The binder covered a mostly loop-built surface of a Cu-Zn superoxide dismutase from Alphaproteobacteria, where alanine, glycine, serine and proline lie among charged side chains.

Target sequence: MRNLVIGSLLLGLGACATPAERPPGATAGITDPSGRVVARASLRQAPGGIAVHVEAGGLPAGTYGVHLHAVGRCEPPAFASAGGHWNPTGRQHGRDNPAGAHLGDLPNLVVGGDGRGVSDFTVAGGMLAGGGANVLLDADGAALVIHAQADDYRTDPSGNSGARIACGTIAPA

Starting minibinder, 68 residues: QRSRDYTPIEEEFYDYTAQTVADIQRQGRPFTNRNFADFQVEMVKRYPDANLTDDAFEEIRDDVLRAL

Predicted complex (target, then binder):
Amino acid sequence: MRNLVIGSLLLGLGACATPAERPPGATAGITDPSGRVVARASLRQAPGGIAVHVEAGGLPAGTYGVHLHAVGRCEPPAFASAGGHWNPTGRQHGRDNPAGAHLGDLPNLVVGGDGRGVSDFTVAGGMLAGGGANVLLDADGAALVIHAQADDYRTDPSGNSGARIACGTIAPA
Amino acid sequence: QRSRDYTPIEEEFYDYTAQTVADIQRQGRPFTNRNFADFQVEMVKRYPDANLTDDAFEEIRDDVLRAL
């Protein structure tokens, strides 16, 4: 009687490629066309969407439109490389527009006389990273753009918010 | 249908964008946000004195996509 020693445990490669999980956080340094940082953003995945915090530290007093843009590039002076507003749902601009909003439509940033302002907002139904619909950090990345004028929350395509005055590429933290 | 009357340079941008979108679609490729951003960058470089606004670019893009 011959002993068959069965030493064939092929350990299956437990390379679970954990999906390249974007951490639940991302940040942007938001610069004017000269490269001066005028605001910072932090983004976190929350259960109901993307929590976005924007903090200005170098803008004149005023009210500024703020939007997520669909391409993670911030080439000065025009920041055209950021593309259009982030709009995976194909809606019009504006939370007060019956056909709106873009998922990238953020509240205005109000900056006081000391050059400071803060905005906090949750993009309902947005996903910061991963596969599927409504993902902000897809293959094109994303940018946060500050506009010269206040968003009126209604008028397609940008709420009459005017020129792009600052831009930040959104990067995983 | 267009959202408003265009200037002559805006008409050129519309025609360029519509032709490029149609060409990409004929190749069986999707039109992407990066494709549009690259066209917008090219138009800013080509017409630096035209003062094309950000809103004009987005309106024209949306008008092209509606027409397809």
């Amino acid at each position: 009687m011959r002993n068959l020693v069965i030493g064939s445990l092929l350990l299956g490669l437990g390379a679970c490629a954990t999906p390249a999980e974007r951490p639940p956080g991302a940040t942007a340094g938001i610069t004017d066309p000269s490269g001066r940082v005028v605001a910072r953003a932090s983004l976190r995945q929350a259960p109901g969407g993307i929590a976005v915090h924007v903090e200005a530290g170098g803008l004149p007093a005023g009210t500024y439109g703020v939007h997520l843009h669909a391409v993670g590039r911030c080439e000065p002076p025009a920041f055209a490389s950021a593309g259009g507003h982030w709009n995976p749902t194909g809606r019009q601009h504006g939370r007060d527009n019956p056909a709106g909003a873009h998922l990238g439509d953020l509240p205005n940033l109000v900056v006081g006389g000391d050059g400071r302002g803060v905005s906090d907002f949750t993009v309902a139904g947005g996903m910061l990273a991963g596969g599927g619909a409504n993902v902000l950090l897809d293959a094109d990345g994303a940018a946060l753009v500050i506009h010269a004028q206040a968003d009126d929350y209604r008028t397609d395509p940008s709420g009459n918010s005017g020129a792009r005055i600052a831009c930040g590429t959104i990067a995983p933290a | 249908q267009r959202s408003r009357d265009y200037t002559p340079i805006e008409e050129e941008f519309y025609d360029y964008t519509a032709q490029t979108v149609a060409d990409i679609q004929r190749q069986g490729r999707p039109f992407t946000n990066r494709n549009f951003a690259d066209f917008q960058v090219e138009m800013v470089k080509r017409y630096p004195d035209a003062n094309l606004t950000d809103d004009a670019f987005e309106e024209i893009r949306d008008d092209v996509l509606r027409a397809l």

All structures here were generated by a model, and all effects on binding were predicted by scoring them, not measured. At the start, the binder's second helix lay against target A70, V71, R73, A80 and S81, while its third helix met target P157, S158 and R164. Each mutant was made from, and compared with, the best design so far, which I call the template.

N to Y at position 33 was predicted to diminish binding. This second-helix residue rested against target A70 both before and after the substitution. The larger ring found no additional partner, so it may have added bulk without burying much useful surface. N33 stayed.

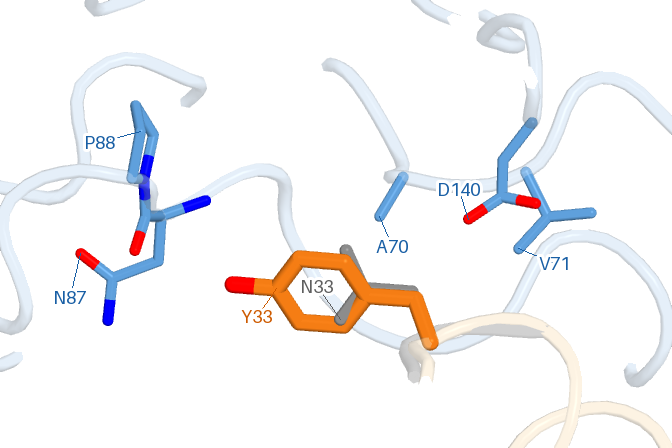
N to Y at binder position 33, with the old side chain gray, the new one orange, and target residues including A70, V71 and D140 blue. Throughout, dashed lines are the polar contacts of just the one model drawn; the discussion ignores those that don't recur across predictions.

E to F at position 58 outperformed the template in silico. From the third helix, the glutamate had touched only target P157, whereas the phenylalanine lay against G84, H85, P157 and S158. Binder D55 also gained a hydrogen bond to the backbone of target S158. A flat aromatic ring can cover proline and the exposed backbone of glycine, which probably suited this patch better than a carboxylate did. This mutant became the template.

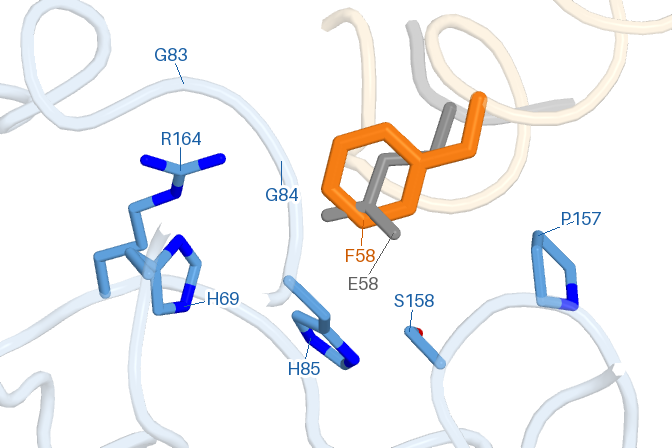
E to F at position 58, among target residues including G84, H85, P157 and S158.

The pair D to M at position 55 and F to M at position 58 was inferior by the score. M55 touched target T155 and P157 but lost the aspartate's hydrogen bonds to S158. M58 kept target P157 and S158 while giving up G84 and H85. Binder E59 picked up contact with P157, evidently without making up the difference. Either the lost polar bonds or the lost ring could have been responsible, and neither substitution was kept.

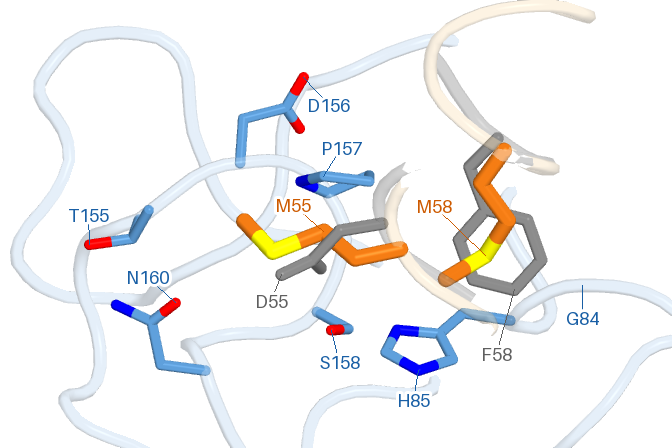
D to M at position 55 and F to M at position 58, near target G84, H85, T155, P157 and S158.

Together, V to I at position 44 and L to Q at position 68 were predicted to boost binding. In the second helix, residue 44 only grazed target A78 and A80 with either side chain, and residue 68, at the binder's tail, had no lasting contact in either form. Elsewhere, binder E59 gained contact with target P157, while F58 lost H85 and S158 and D55 lost its bond to the S158 backbone. These shifts did not explain the gain, nor could this mutant show which substitution produced it. Both entered the template.

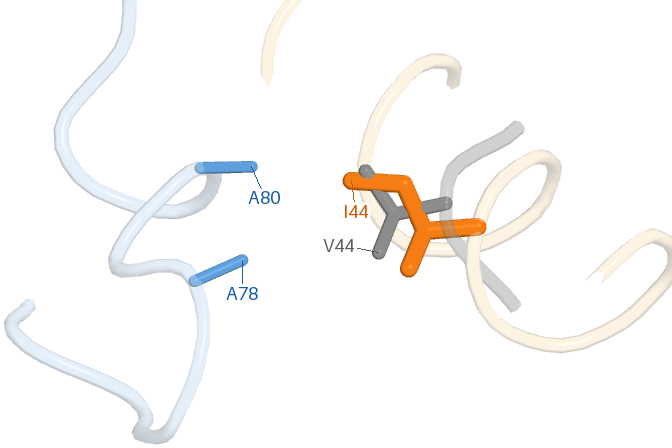
V to I at position 44, beside target A78 and A80.

F to Q at position 13 underperformed in silico and was dropped. Neither residue at this first-helix site made a stable contact with the target. The phenylalanine may have helped hold the binder's helices together, a job that polar glutamine would do less well.

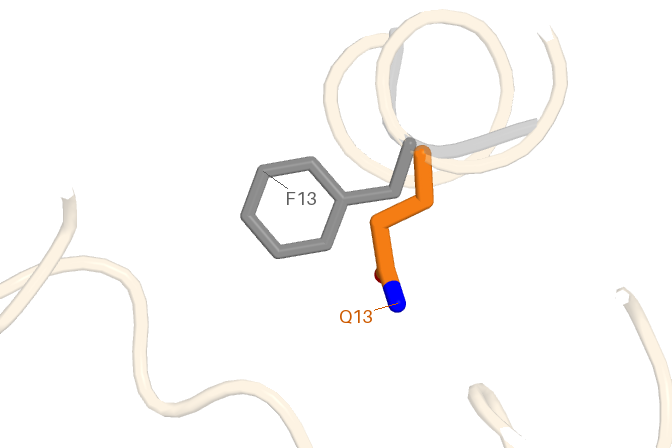
F to Q at position 13, with no target residue near enough to draw.

Substituting Q to Y at position 40 was predicted to be harmful. The tyrosine leaned from the second helix onto target A80, just as the glutamine had. Binder D54 gained packing against target R164, while E59 lost its contact with P157. A lone alanine perhaps offered too little surface to reward a large ring, and the template kept Q40.

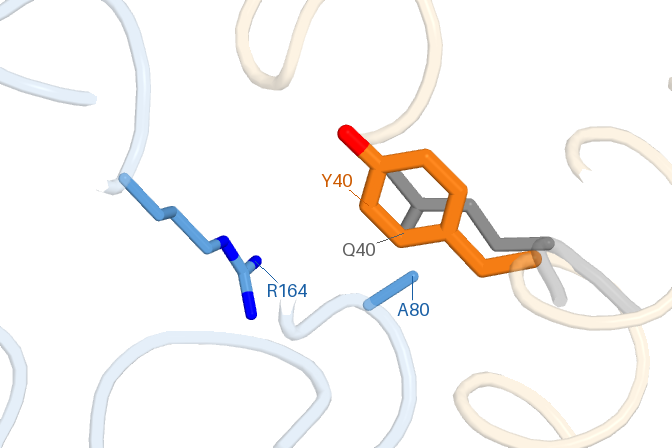
Q to Y at position 40, with target A80 and R164.

A mutant carrying D to L at position 54 and F to L at position 58 was far inferior by the score and was discarded. In the template's third helix, D54 formed a salt bridge with target R164, and F58 covered G84 and P157. The mutant could not be placed reliably on the target, so its contacts were unknown. Leucine has neither the charge nor the flat face of the residues it replaced, and either loss might have mattered.

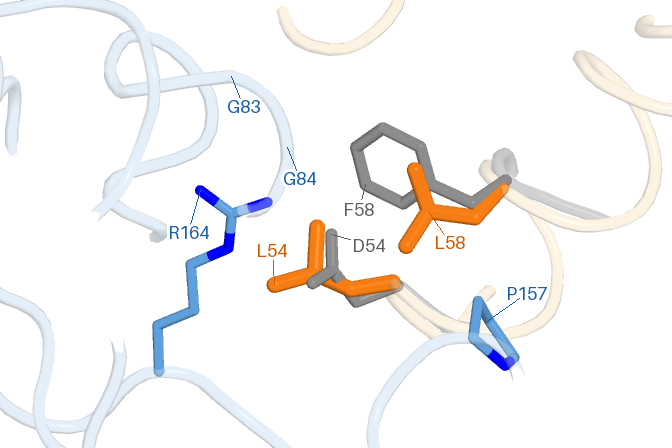
D to L at position 54 and F to L at position 58, overlaid on the template's pose near target G83, G84, P157 and R164.

Combining D to S at position 38 with E to Q at position 59 was predicted to diminish binding sharply. D38 in the second helix had formed a salt bridge with target R73, whereas the serine held no steady contact. In the third helix, E59 had rested on target P157, which the glutamine only brushed. The lost salt bridge was a plausible cause, but each substitution removed a negative charge and weakened a contact, so the blame could not be divided. Neither was carried forward.

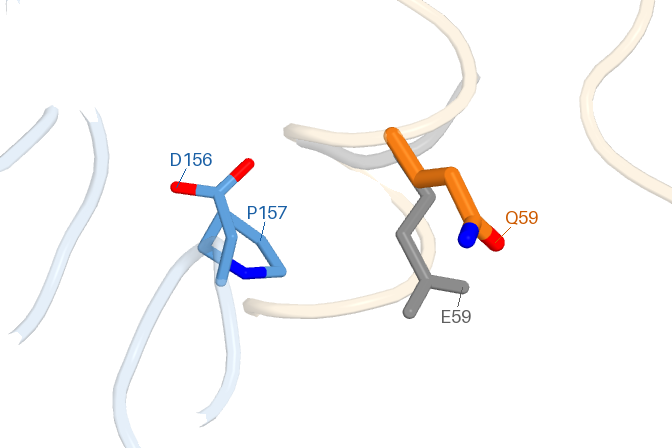
E to Q at position 59, next to target D156 and P157.

Y to F at position 6 was predicted to be helpful. This residue sat in a loop near the binder's N terminus and had no persistent target contact with or without its hydroxyl group. The interface therefore gave no explanation, although a less polar ring might have settled better against the binder itself. F6 joined the template.

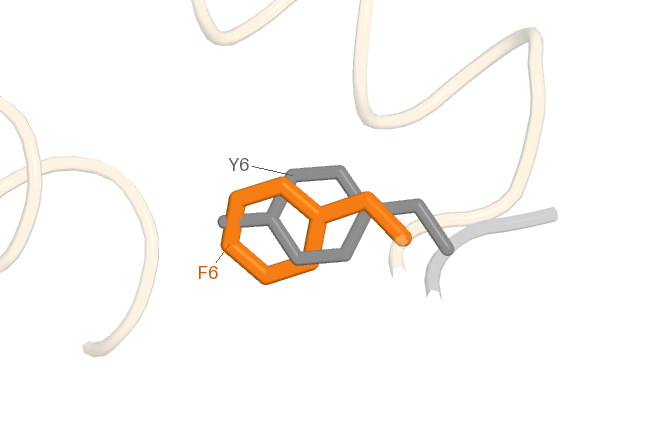
Y to F at position 6, with no target residue within drawing range.

The reversal I to V at position 44 underperformed by a wide margin in silico, so I44 stayed. Both side chains again only skimmed target A78 and A80. Because Q68 remained in place, this mutant isolated position 44 and showed that the isoleucine mattered in this template. Its extra carbon may have filled space that supported the second helix, since the target contacts did not account for the difference.

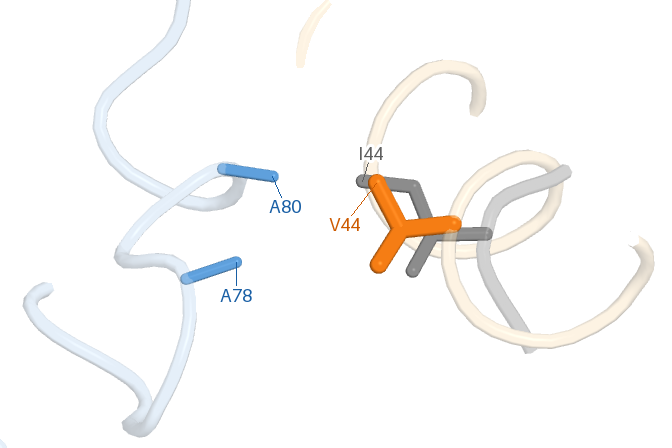
I to V at position 44, alongside target A78 and A80.

R to D at position 34, paired with R to N at position 61, was predicted to be very harmful. Binder R34 in the second helix had sat close to the like charge of target R73, and R61 in the third had made glancing contact with G84. An acid near R73 might look attractive on paper, yet the mutant had no dependable binding pose. Aspartate and asparagine both favor helices less than arginine does, which was one possible reason. Both arginines were retained.

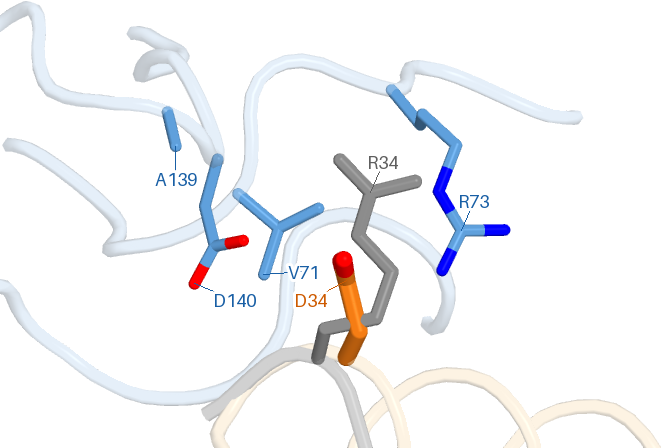
R to D at position 34, with target V71, R73, A139 and D140.

With F to N at position 58, the design was inferior by the score. The asparagine still touched target P157 but no longer reached G84. Glutamate and methionine had also missed G84, which suggested that the ring was valuable because it spanned both of these target loops. The template kept F58.

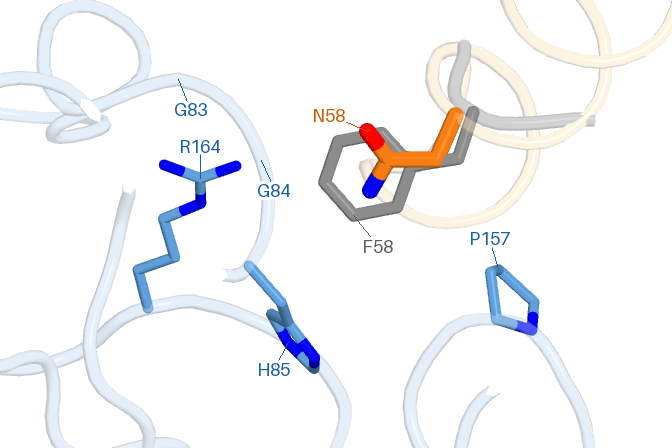
F to N at position 58, near target residues including G84, H85 and P157.

F to Y at position 6 plus T to R at position 20 strongly underperformed in silico and was set aside. Neither the loop site nor the first-helix site engaged the target steadily, before or after. Binder R34 gained packing against target R73, and E59 lost P157. Restoring the tyrosine undid an earlier gain, and R20 may have added to the cost, but it was never tested alone.

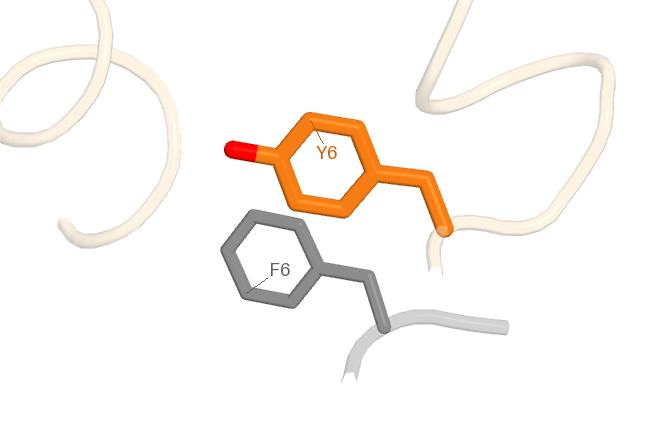
F to Y at position 6, with no target residue close enough to appear.

I to N at position 44 was predicted to diminish binding substantially and was not kept. Like isoleucine and valine, the asparagine scarcely met target A78 and A80. With both a smaller hydrophobic residue and a polar one faring poorly, the likeliest reading was that this site needed enough nonpolar bulk, perhaps for packing within the binder.

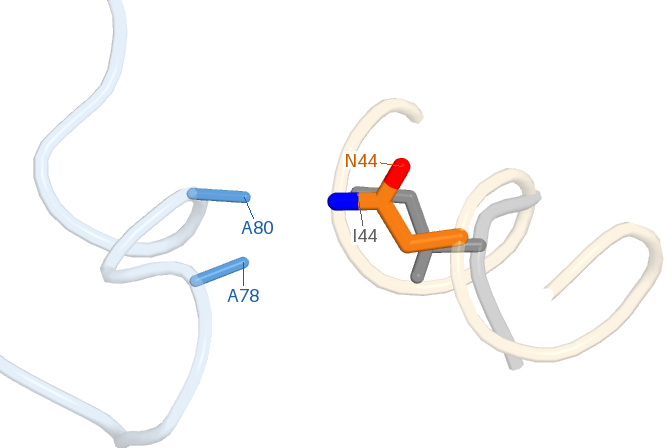
I to N at position 44, shown with target A78 and A80.

D to P at position 54 came out far inferior by the score. The aspartate had both packed against target R164 and formed a salt bridge with it, while the proline mutant had no trustworthy placement. Proline removes the charge and also constrains the backbone, so it could have disturbed the third helix as well as the ion pair. The template was unchanged.

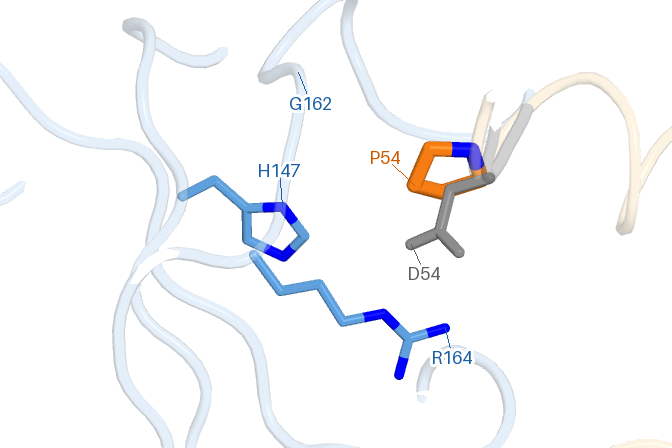
D to P at position 54, superimposed on the template's pose beside target H147, G162 and R164.

E to K at position 59 underperformed in silico. The lysine lay against target P157 as the glutamate had, and binder R34 gained packing against target R73, so no lost contact explained the result. Reversing the charge may have upset electrostatic interactions along the third helix or across the wider interface. E59 remained in the template.

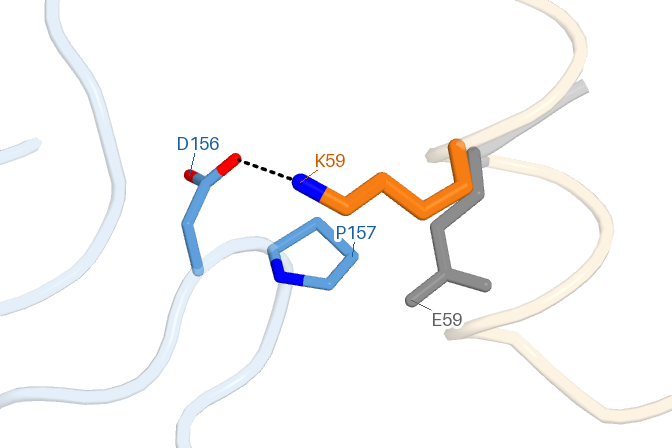
E to K at position 59, beside target D156 and P157.

D to G at position 54 was predicted to diminish binding greatly and was rejected. Glycine left no side chain to pair with target R164, and the pose was uncertain. Leucine, proline and glycine treat a backbone very differently, so the missing carboxylate was the simplest shared explanation, although leucine came with another substitution and glycine can itself weaken a helix.

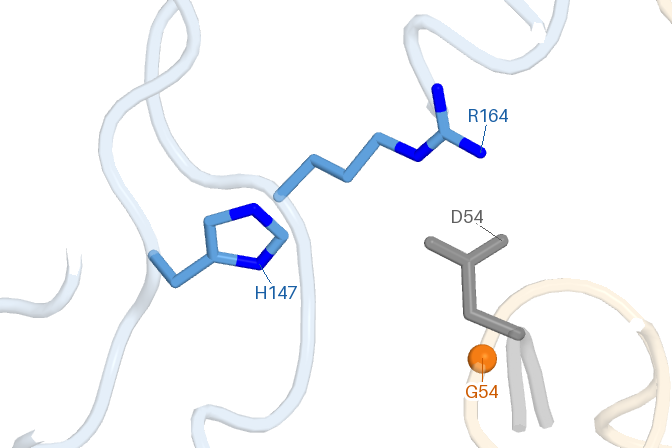
D to G at position 54, laid onto the template's pose near target H147 and R164.

The best design overall carried Y to F at position 6, V to I at position 44, E to F at position 58 and L to Q at position 68. It was far superior to the starting binder by the score, and its interface was modelled with confidence.

Final sequence: QRSRDFTPIEEEFYDYTAQTVADIQRQGRPFTNRNFADFQVEMIKRYPDANLTDDAFFEIRDDVLRAQ

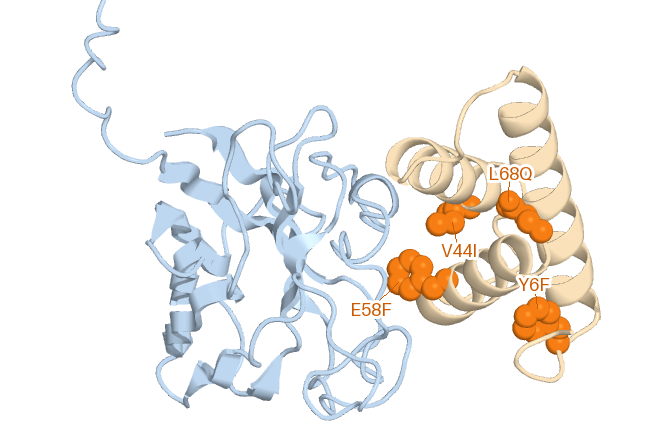
The whole final complex, with the target pale blue, the binder pale orange, and the side chains that differ from the start as orange spheres.

For this target, the predictions favored a binder anchored through its third helix. That meant an aspartate at position 54 to pair with target R164, and a flat aromatic ring at position 58 to span target G84 and P157. Beside them, binder D55 hydrogen-bonded to target S158, and a glutamate at position 59 was preferred over lysine against P157. Along the second helix, modestly sized N33, A37, Q40 and V41 covered target A70, A80 and S81. Binder D38 also looked worth keeping, although it was never changed alone and its salt bridge to target R73 was not among the final contacts. Outside the main contacts, the predictions favored isoleucine at position 44 and phenylalanine at positions 6 and 13, possibly to support the binder's fold. They argued against removing the acid at position 54, trading away the ring at position 58, putting tyrosine at position 33 or 40, shrinking position 44 or making it polar, and replacing binder R34 and R61 together with aspartate and asparagine.